# Nanobody design against hypoxic response protein 1

The target, hypoxic response protein 1 from Actinomycetes: MTAPTAEKTARDLMHSGVQCVKSTETVATAAVKMRDLDVGCMPICGPDDKLIGMLTDRDIVTECVAQGKDMTMMQAGDLAHGRPAWVKSTATKDQVLALMSEHQVRRLPVIEDGKLVGMISECDLVRGLEKDDVAKFCNAVYGV

The starting nanobody, numbered sequentially along its chain: EVQLVESGGGLVQAGGSLRLSCVASGITIRNGLMAWYRQPPGNERDWVATILGRRLFYADSVKGRFTVSRDNAKNTLYLQMNSLEPEDTATYYCWDVLNNIWGQGTLVTVSS

Predicted starting complex, target first:
């Protein structure tokens, strides 16, 4: 009864083995990866697996599809934003949630020693909650 | 041969509804990147809506009135158009963005 629940970090909850898009690959490659992985965003990586940006499905739609552009002729790095939000591998659930809320994103890259080591999503955070914590969350949010 | 064939266009009064279909053959559109465009008479093609996997995107001018969907079993993309306005009058095209294949279009005329 007196022992606290062990704190989980971004590294404990993340999906490792991240598939990123090289900045020199095409936007079409990024769209195919998003489709095949069923994700709404892909990290854009430079040399040494450094995260240099994020490319979202919304970016592709607004900058390519809605403009009628040929995405086989566009590089992912050209669309990537240069200040991606990210979390340290040691970040707590609360820190990850705060950053997701601040930047209005559902997925964040996890960085360790300057390298991309994984991606963490809202679903990963919920999966880490115990049954009692889920009940408390539902009561606070939905009033039961 | 790969083809996209639109249908379901026609004449409708303002406030009415139509459902357009885009049937794909020679390719599967399951989890694909598909879009609807329209070309008003005498004007350039305008983006209307996009589906990427399960994610849906709409032009501001059609949000809340149009819905894009996909039936993977029928290999068909749909555009449900509600609360139609005369400004929606156009030839509507479906586009398989990754394969760069366009349909022939289907004419929608909205009378006032």
């Amino acid at each position: 009864m007196t022992a606290p629940t062990a704190e989980k970090t971004a590294r404990d909850l993340m999906h490792s083995g991240v598939q990123c898009v090289k900045s020199t690959e095409t936007v079409a490659t990024a769209a195919v990866k998003m489709r095949d992985l069923d994700v709404g965003c892909m990290p854009i990586c430079g040399p040494d697996d450094k995260l240099i940006g994020m490319l979202t499905d919304r970016d592709i739609v607004t900058e390519c599809v809605a403009q009628g552009k040929d995405m086989t002729m566009m590089q992912a790095g050209d669309l990537a934003h240069g200040r991606p939000a990210w979390v340290k591998s040691t970040a707590t659930k609360d820190q990850v949630l705060a950053l997701m809320s601040e930047h209005q994103v559902r997925r964040l890259p996890v960085i360790e020693d300057g390298k991309l080591v994984g991606m963490i999503s809202e679903c990963d955070l919920v999966r880490g909650l115990e049954k009692d914590d889920v009940a408390k969350f539902c009561n606070a949010v939905y009033g039961v | 041969e790969v083809q996209l064939v639109e249908s379901g266009g026609g004449l409708v009064q303002a406030g009415g509804s139509l459902r357009l279909s885009c049937v794909a053959s020679g390719i599967t559109i399951r989890n694909g990147l598909m879009a609807w465009y329209r070309q008003p008479p005498g004007n350039e093609r305008d983006w209307v809506a996009t589906i990427l996997g399960r994610r849906l995107f709409y032009a501001d001018s059609v949000k809340g009135r149009f819905t894009v969907s996909r039936d993977n079993a029928k290999n068909t993309l749909y555009l449900q158009m509600n609360s139609l306005e005369p400004e929606d009058t156009a030839t509507y095209y479906c586009w398989d963005v990754l394969n760069n294949i366009w349909g022939q279009g289907t004419l929608v005329t909205v009378s006032s």

All structures and effects on binding described here are computed estimates that only experiments could confirm.

## CDR2 and the target's acidic patch

The first design, R54E/F57Y in CDR2, is expected to hurt binding badly. In the starting nanobody, our baseline, Arg54 forms a salt bridge with target Asp38, while Phe57 lies against target Asp57, Arg58 and Val61. The variant cannot be placed reliably on the target. Glutamate would put a negative charge next to Asp38, a plausible source of trouble, but the pair does not separate this from the effect of the tyrosine.

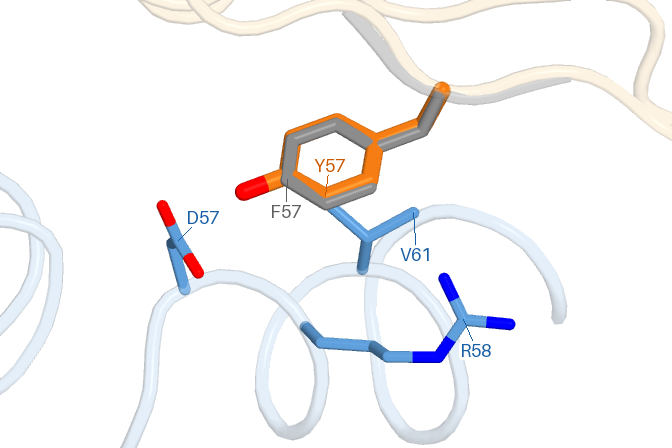
F57Y laid onto the earlier pose beside target Asp57, Arg58 and Val61, with the old side chain gray, the new one orange and target residues blue. Here and below, any dashes link polar atoms that lie close in one sampled model; the text follows the consensus of the predictions, so the two can differ.

L33Y/R54N is also expected to hurt severely. Leu33, in CDR1, normally makes hydrophobic contact with target Val65 and Met71. Tyrosine brings a bulkier, partly polar ring to that surface, and neutral asparagine gives up the salt bridge to Asp38. No dependable binding mode emerges, and either mutation could be responsible.

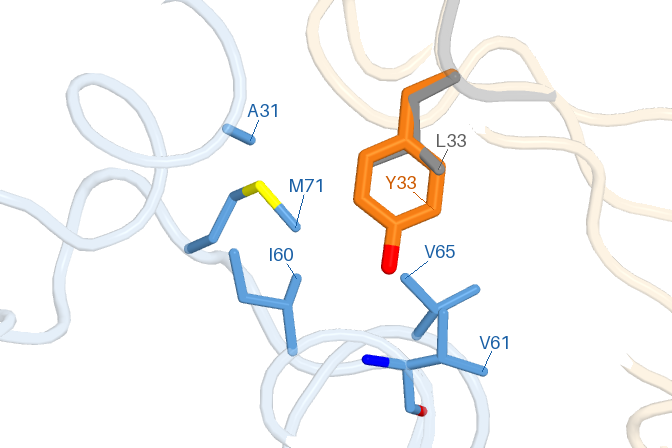
L33Y laid onto the earlier pose, with target Ala31, Ile60, Val61, Val65 and Met71.

R55A, in CDR2, is expected to help. Arg55 forms salt bridges with target Asp38 and Asp57, hydrogen-bonds to the backbone of Val39, and lies along Val39, Gly40 and Asp57. Alanine only grazes Asp57, so the contacts do not explain the gain. Perhaps arginine reaches these partners from position 55 at some cost in strain or desolvation. This design becomes the baseline.

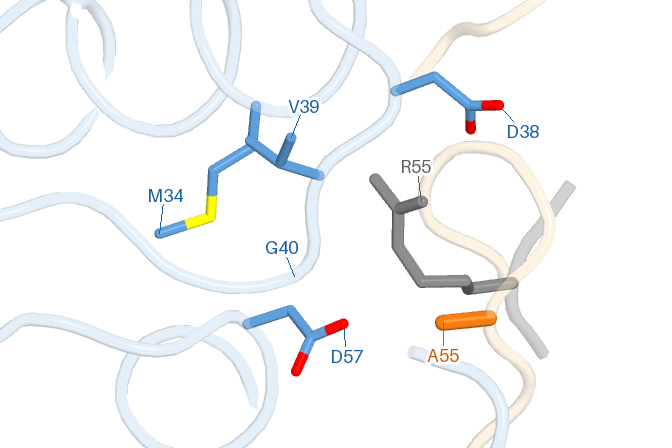
R55A with target Met34, Asp38, Val39, Gly40 and Asp57.

## The surface around target Val61, Val65 and Met71

The CDR1 pair G32F/L33N is expected to hurt considerably. The nanobody's Gly32 just brushes target Arg35, and replacing it with phenylalanine adds bulk while restricting the backbone. Asparagine at 33 offers a polar amide to the nonpolar Val65 and Met71. The model finds no convincing complex, and the blame cannot be divided between the two.

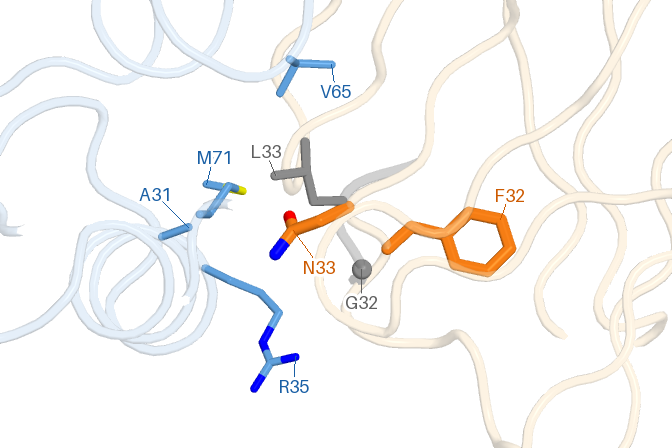
G32F/L33N laid onto the earlier pose, with target Ala31, Arg35, Val65 and Met71.

A35F, also in CDR1, is expected to hurt a great deal. The nanobody's Ala35 makes only glancing contact with target Val65, and with phenylalanine the placement becomes uncertain. A light contact need not mean spare room: the ring may crowd the target or the nanobody's own side chains.

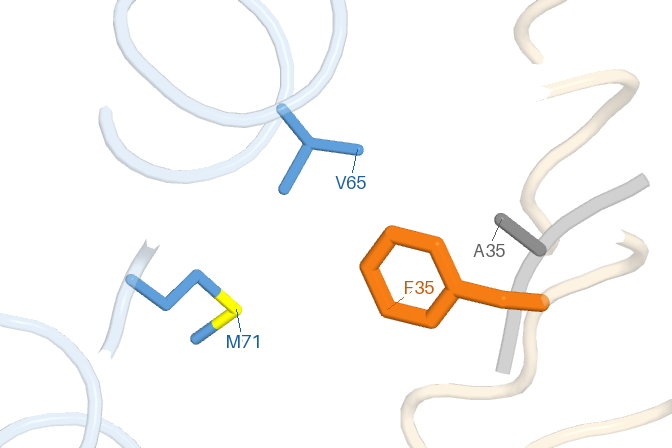
A35F with target Val65 and Met71.

On its own, F57Y is expected to hurt, though less than the preceding mutations. The CDR2 ring stays against target Asp57, Arg58 and Val61, and its new hydroxyl hydrogen-bonds to Asp57. Nothing in those contacts accounts for the loss, although a hydroxyl must shed water to enter an interface, and the bond may not repay that cost here. The baseline keeps Phe57.

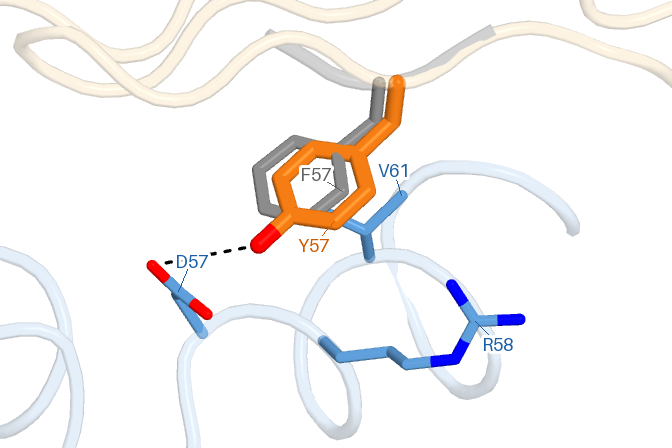
F57Y with target Asp57, Arg58 and Val61.

L33F is expected to hurt sharply. Leucine's fit against target Val65 and Met71 gives way to a complex with no well-defined orientation. Both side chains are hydrophobic, which suggests that the difficulty lies in the size and flatness of the ring.

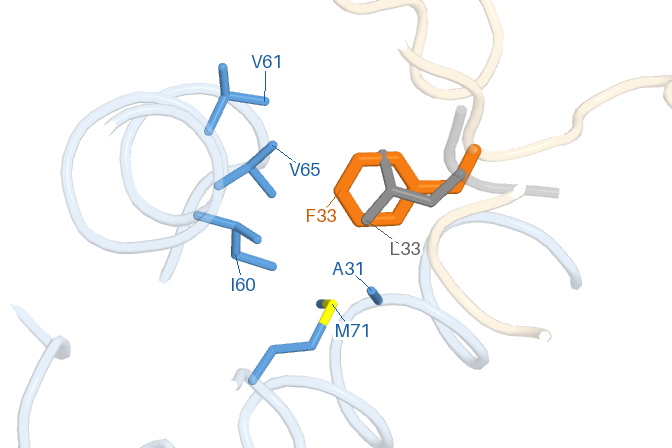
L33F with target Ala31, Ile60, Val61, Val65 and Met71.

T50R, at the start of CDR2, is expected to hurt heavily. Thr50 rests against Val61 and Val65 on a target helix, and the arginine variant has no trustworthy docking position. A long, charged side chain is probably hard to accommodate against two valines, which offer it no polar partner.

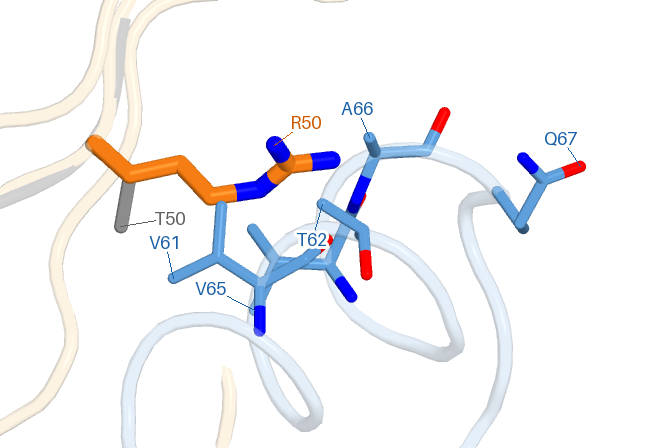
T50R laid onto the earlier pose, with target Val61, Thr62, Val65, Ala66 and Gln67.

With L33T, the mutation is again expected to hurt substantially. Threonine is shorter and more polar than leucine and may fail to cover target Val65 and Met71, though the modelled complex is too uncertain to show this. Since a smaller and a larger replacement both fare poorly, the site appears to need a close match in shape.

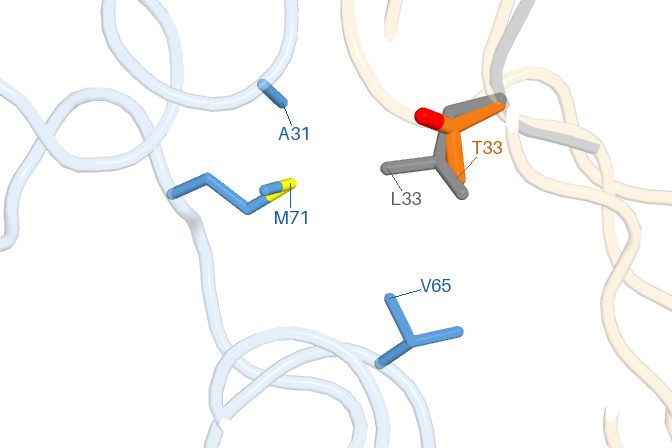
L33T laid onto the earlier pose, with target Ala31, Val65 and Met71.

G32A/F57W is expected to hurt by a wide margin. Alanine adds a methyl group where the nanobody's Gly32 skims target Arg35, and tryptophan enlarges the ring facing target Asp57, Arg58 and Val61. The variant does not settle into a credible complex. Lost flexibility in CDR1 and crowding in CDR2 are both possible, and the baseline still carries only R55A.

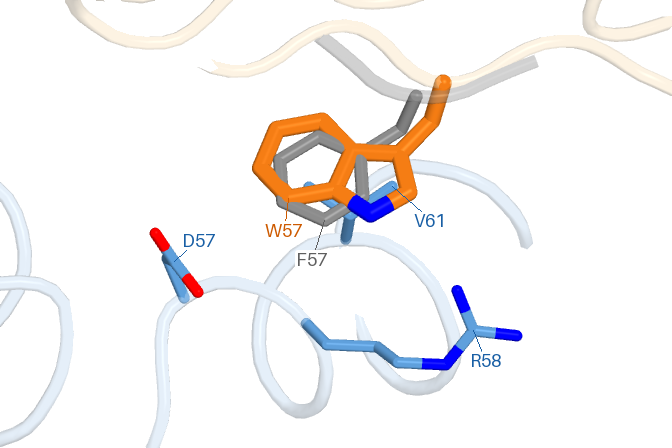
F57W with target Asp57, Arg58 and Val61.

## Around target Arg35 and Asp38

G53R, in CDR2, is expected to help. Gly53 has no lasting contact with the target, whereas arginine forms salt bridges with target Asp38 and Asp57, hydrogen-bonds to the Val39 backbone, and lies against Arg35, Asp38 and Val39. In CDR3, Leu98 also picks up target Ala31. The new arginine takes over the polar partners that Arg55 had at the start, which suggests that position 53 is a better place from which to reach this acidic patch. G53R joins R55A in the baseline.

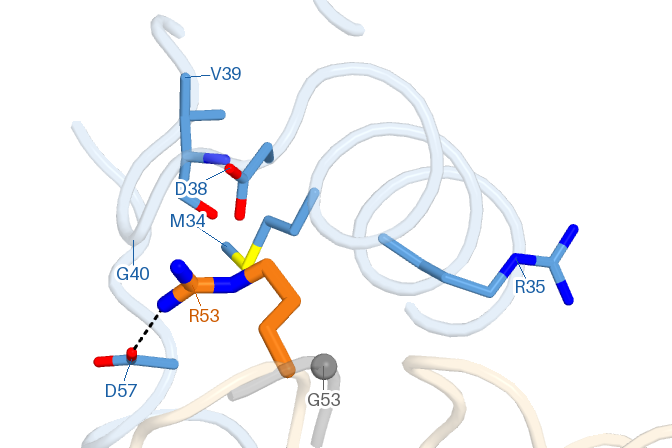
G53R with target Met34, Arg35, Asp38, Val39, Gly40 and Asp57.

In CDR1, R30N is expected to hurt markedly. Arg30 has only a marginal contact with target Arg35, and asparagine has no persistent contact at all. So small a difference does not explain so large a loss. An indirect effect on loop shape or overall charge is conceivable.

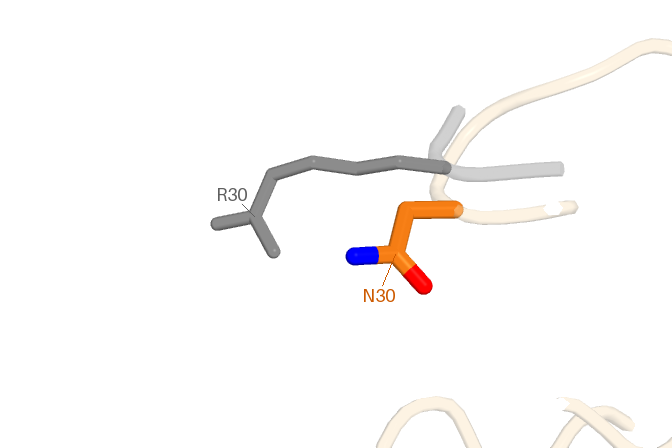
R30N, with no target residue close enough to be drawn.

R53M is expected to hurt greatly. Methionine still lies against target Asp38 and Val39, but the salt bridges, the backbone hydrogen bond and the contact with Arg35 all disappear. Because methionine is also long and flexible, the comparison suggests that arginine's value comes mainly from its charged, hydrogen-bonding tip. Arg53 stays.

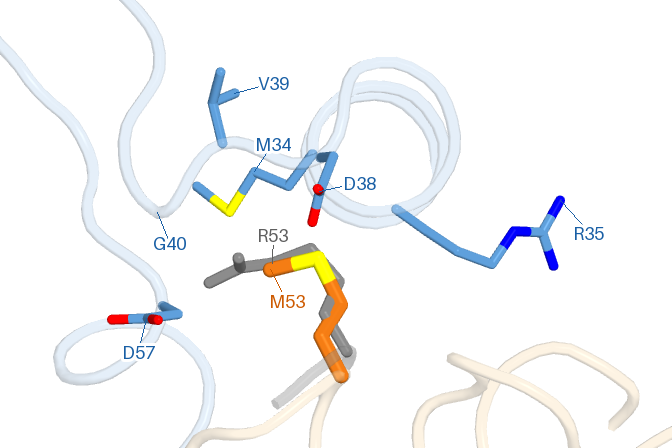
R53M with target Met34, Arg35, Asp38, Val39, Gly40 and Asp57.

## The target helices facing CDR1 and CDR2

L33Y/L52Y is expected to hurt severely. In the baseline, Leu33 meets target Val65 and Met71, and Leu52 in CDR2 leans on target Asp57. With both replaced by tyrosine, the binding mode is unresolved. Position 33 has already proved sensitive to an aromatic ring, so this design says little about tyrosine at 52.

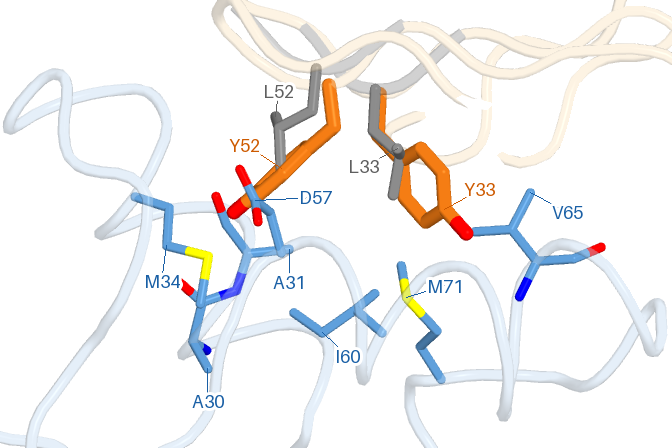
L33Y/L52Y laid onto the earlier pose, with target residues including Ala31, Met34, Asp57, Val65 and Met71.

L33F, now on the baseline containing Arg53, is once more expected to hurt badly. Exchanging the leucine at target Val65 and Met71 again leaves the nanobody without a reliable placement. The added salt bridges in CDR2 apparently cannot make up for a poor fit here.

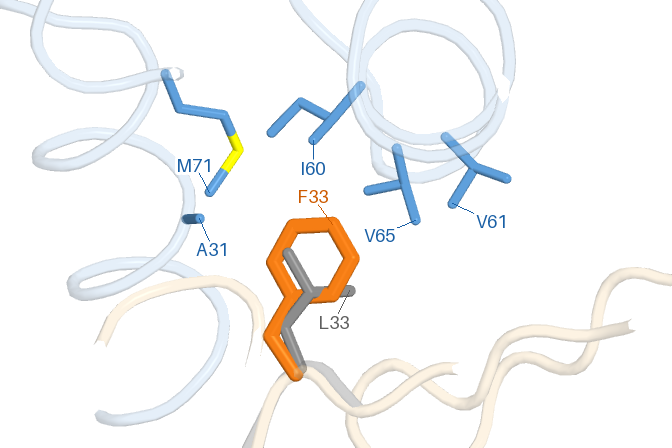
L33F with target Ala31, Ile60, Val61, Val65 and Met71.

The CDR2 pair L52F/F57Y is expected to help. Where Leu52 reaches only target Asp57, phenylalanine also spreads over Ala31, Met34 and Arg35, bridging two helices with a broad nonpolar face. Tyr57 keeps the ring contacts with target Asp57, Arg58 and Val61, and hydrogen-bonds to Asp57 and the backbone of Arg58. Meanwhile, Leu98 in CDR3 loses touch with target Ala28.

Since F57Y alone is unfavorable on an earlier baseline, it is tempting to credit Phe52. But L52F is never tested alone, and Arg53 has arrived in the meantime, so the gain belongs to the pair. Both mutations enter the baseline.

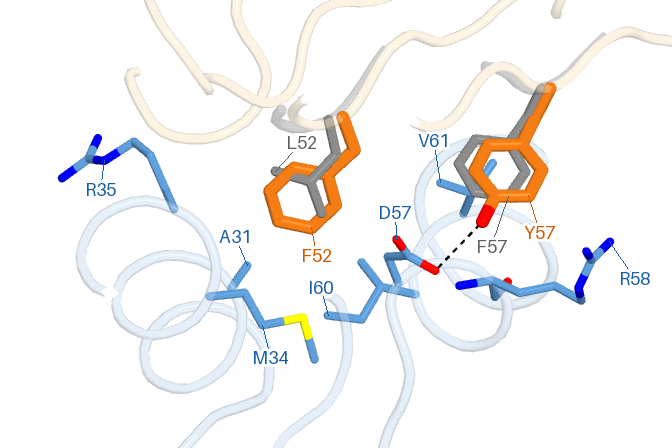
L52F/F57Y with target Ala31, Met34, Arg35, Asp57, Arg58, Ile60 and Val61.

On this baseline, T50R is expected to hurt heavily, as it does earlier. Thr50 now touches only target Val61, yet arginine still leaves the complex poorly defined. This supports the inference that a long, charged residue is unsuited to this largely nonpolar spot, and threonine is retained.

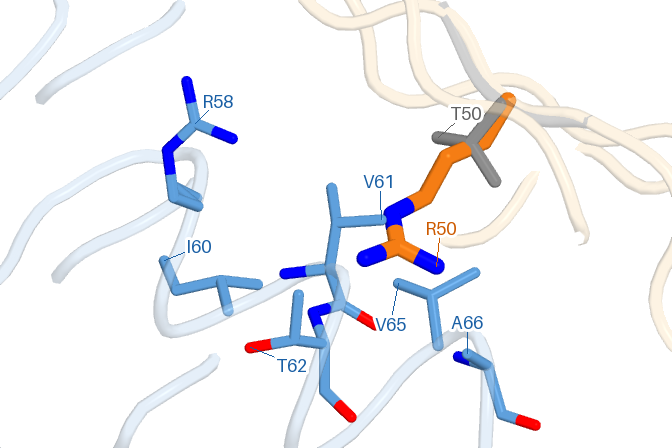
T50R laid onto the earlier pose, with target Arg58, Ile60, Val61, Thr62, Val65 and Ala66.

## What the target wants from a binder

The best design carries L52F/G53R/R55A/F57Y, all in CDR2. It is predicted to bind far better than the starting nanobody, with moderate confidence in the modelled interface.

Its sequence: EVQLVESGGGLVQAGGSLRLSCVASGITIRNGLMAWYRQPPGNERDWVATIFRRALYYADSVKGRFTVSRDNAKNTLYLQMNSLEPEDTATYYCWDVLNNIWGQGTLVTVSS

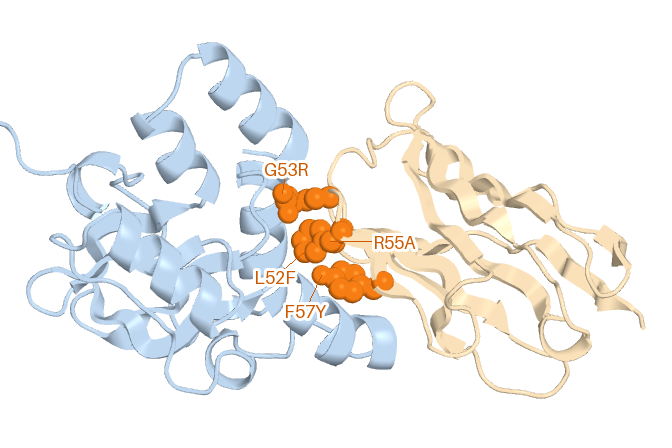
The final complex, with the target pale blue, the nanobody pale orange and the side chains that differ from the start as orange spheres.

The predictions favor a positive charge, precisely placed, at the patch formed by target Asp38, Asp57 and the Val39 backbone. The preferred arrangement is arginine at nanobody position 53 with alanine at 55. Arg54 adds a salt bridge to Asp38, though it is never mutated alone. Nearby, Phe52 over target Ala31, Met34 and Arg35 is favored together with Tyr57 against target Asp57, Arg58 and Val61.

On the hydrophobic surface, the predictions favor a close fit from modest side chains: nanobody Leu33 against target Val65 and Met71, and Thr50 against Val61. Several unmutated residues complete the modelled interface. In CDR3, Val97 meets Val65 and Met71, and Leu98 meets Ala31, Val32 and Met71. In the framework, Trp47 covers Val61 and Ala66, while Tyr37 hydrogen-bonds to the backbone of Val65 and Gly68.

The predictions disfavor every replacement tried for the nanobody's Leu33, along with phenylalanine at 35, arginine at 50, methionine at 53 and asparagine at 30. Gly32 is safest left alone, although the evidence comes only from paired mutations. A new hydrogen bond or salt bridge is no guarantee of a predicted gain, because its worth appears to depend on the position that supplies it and on the residues around it.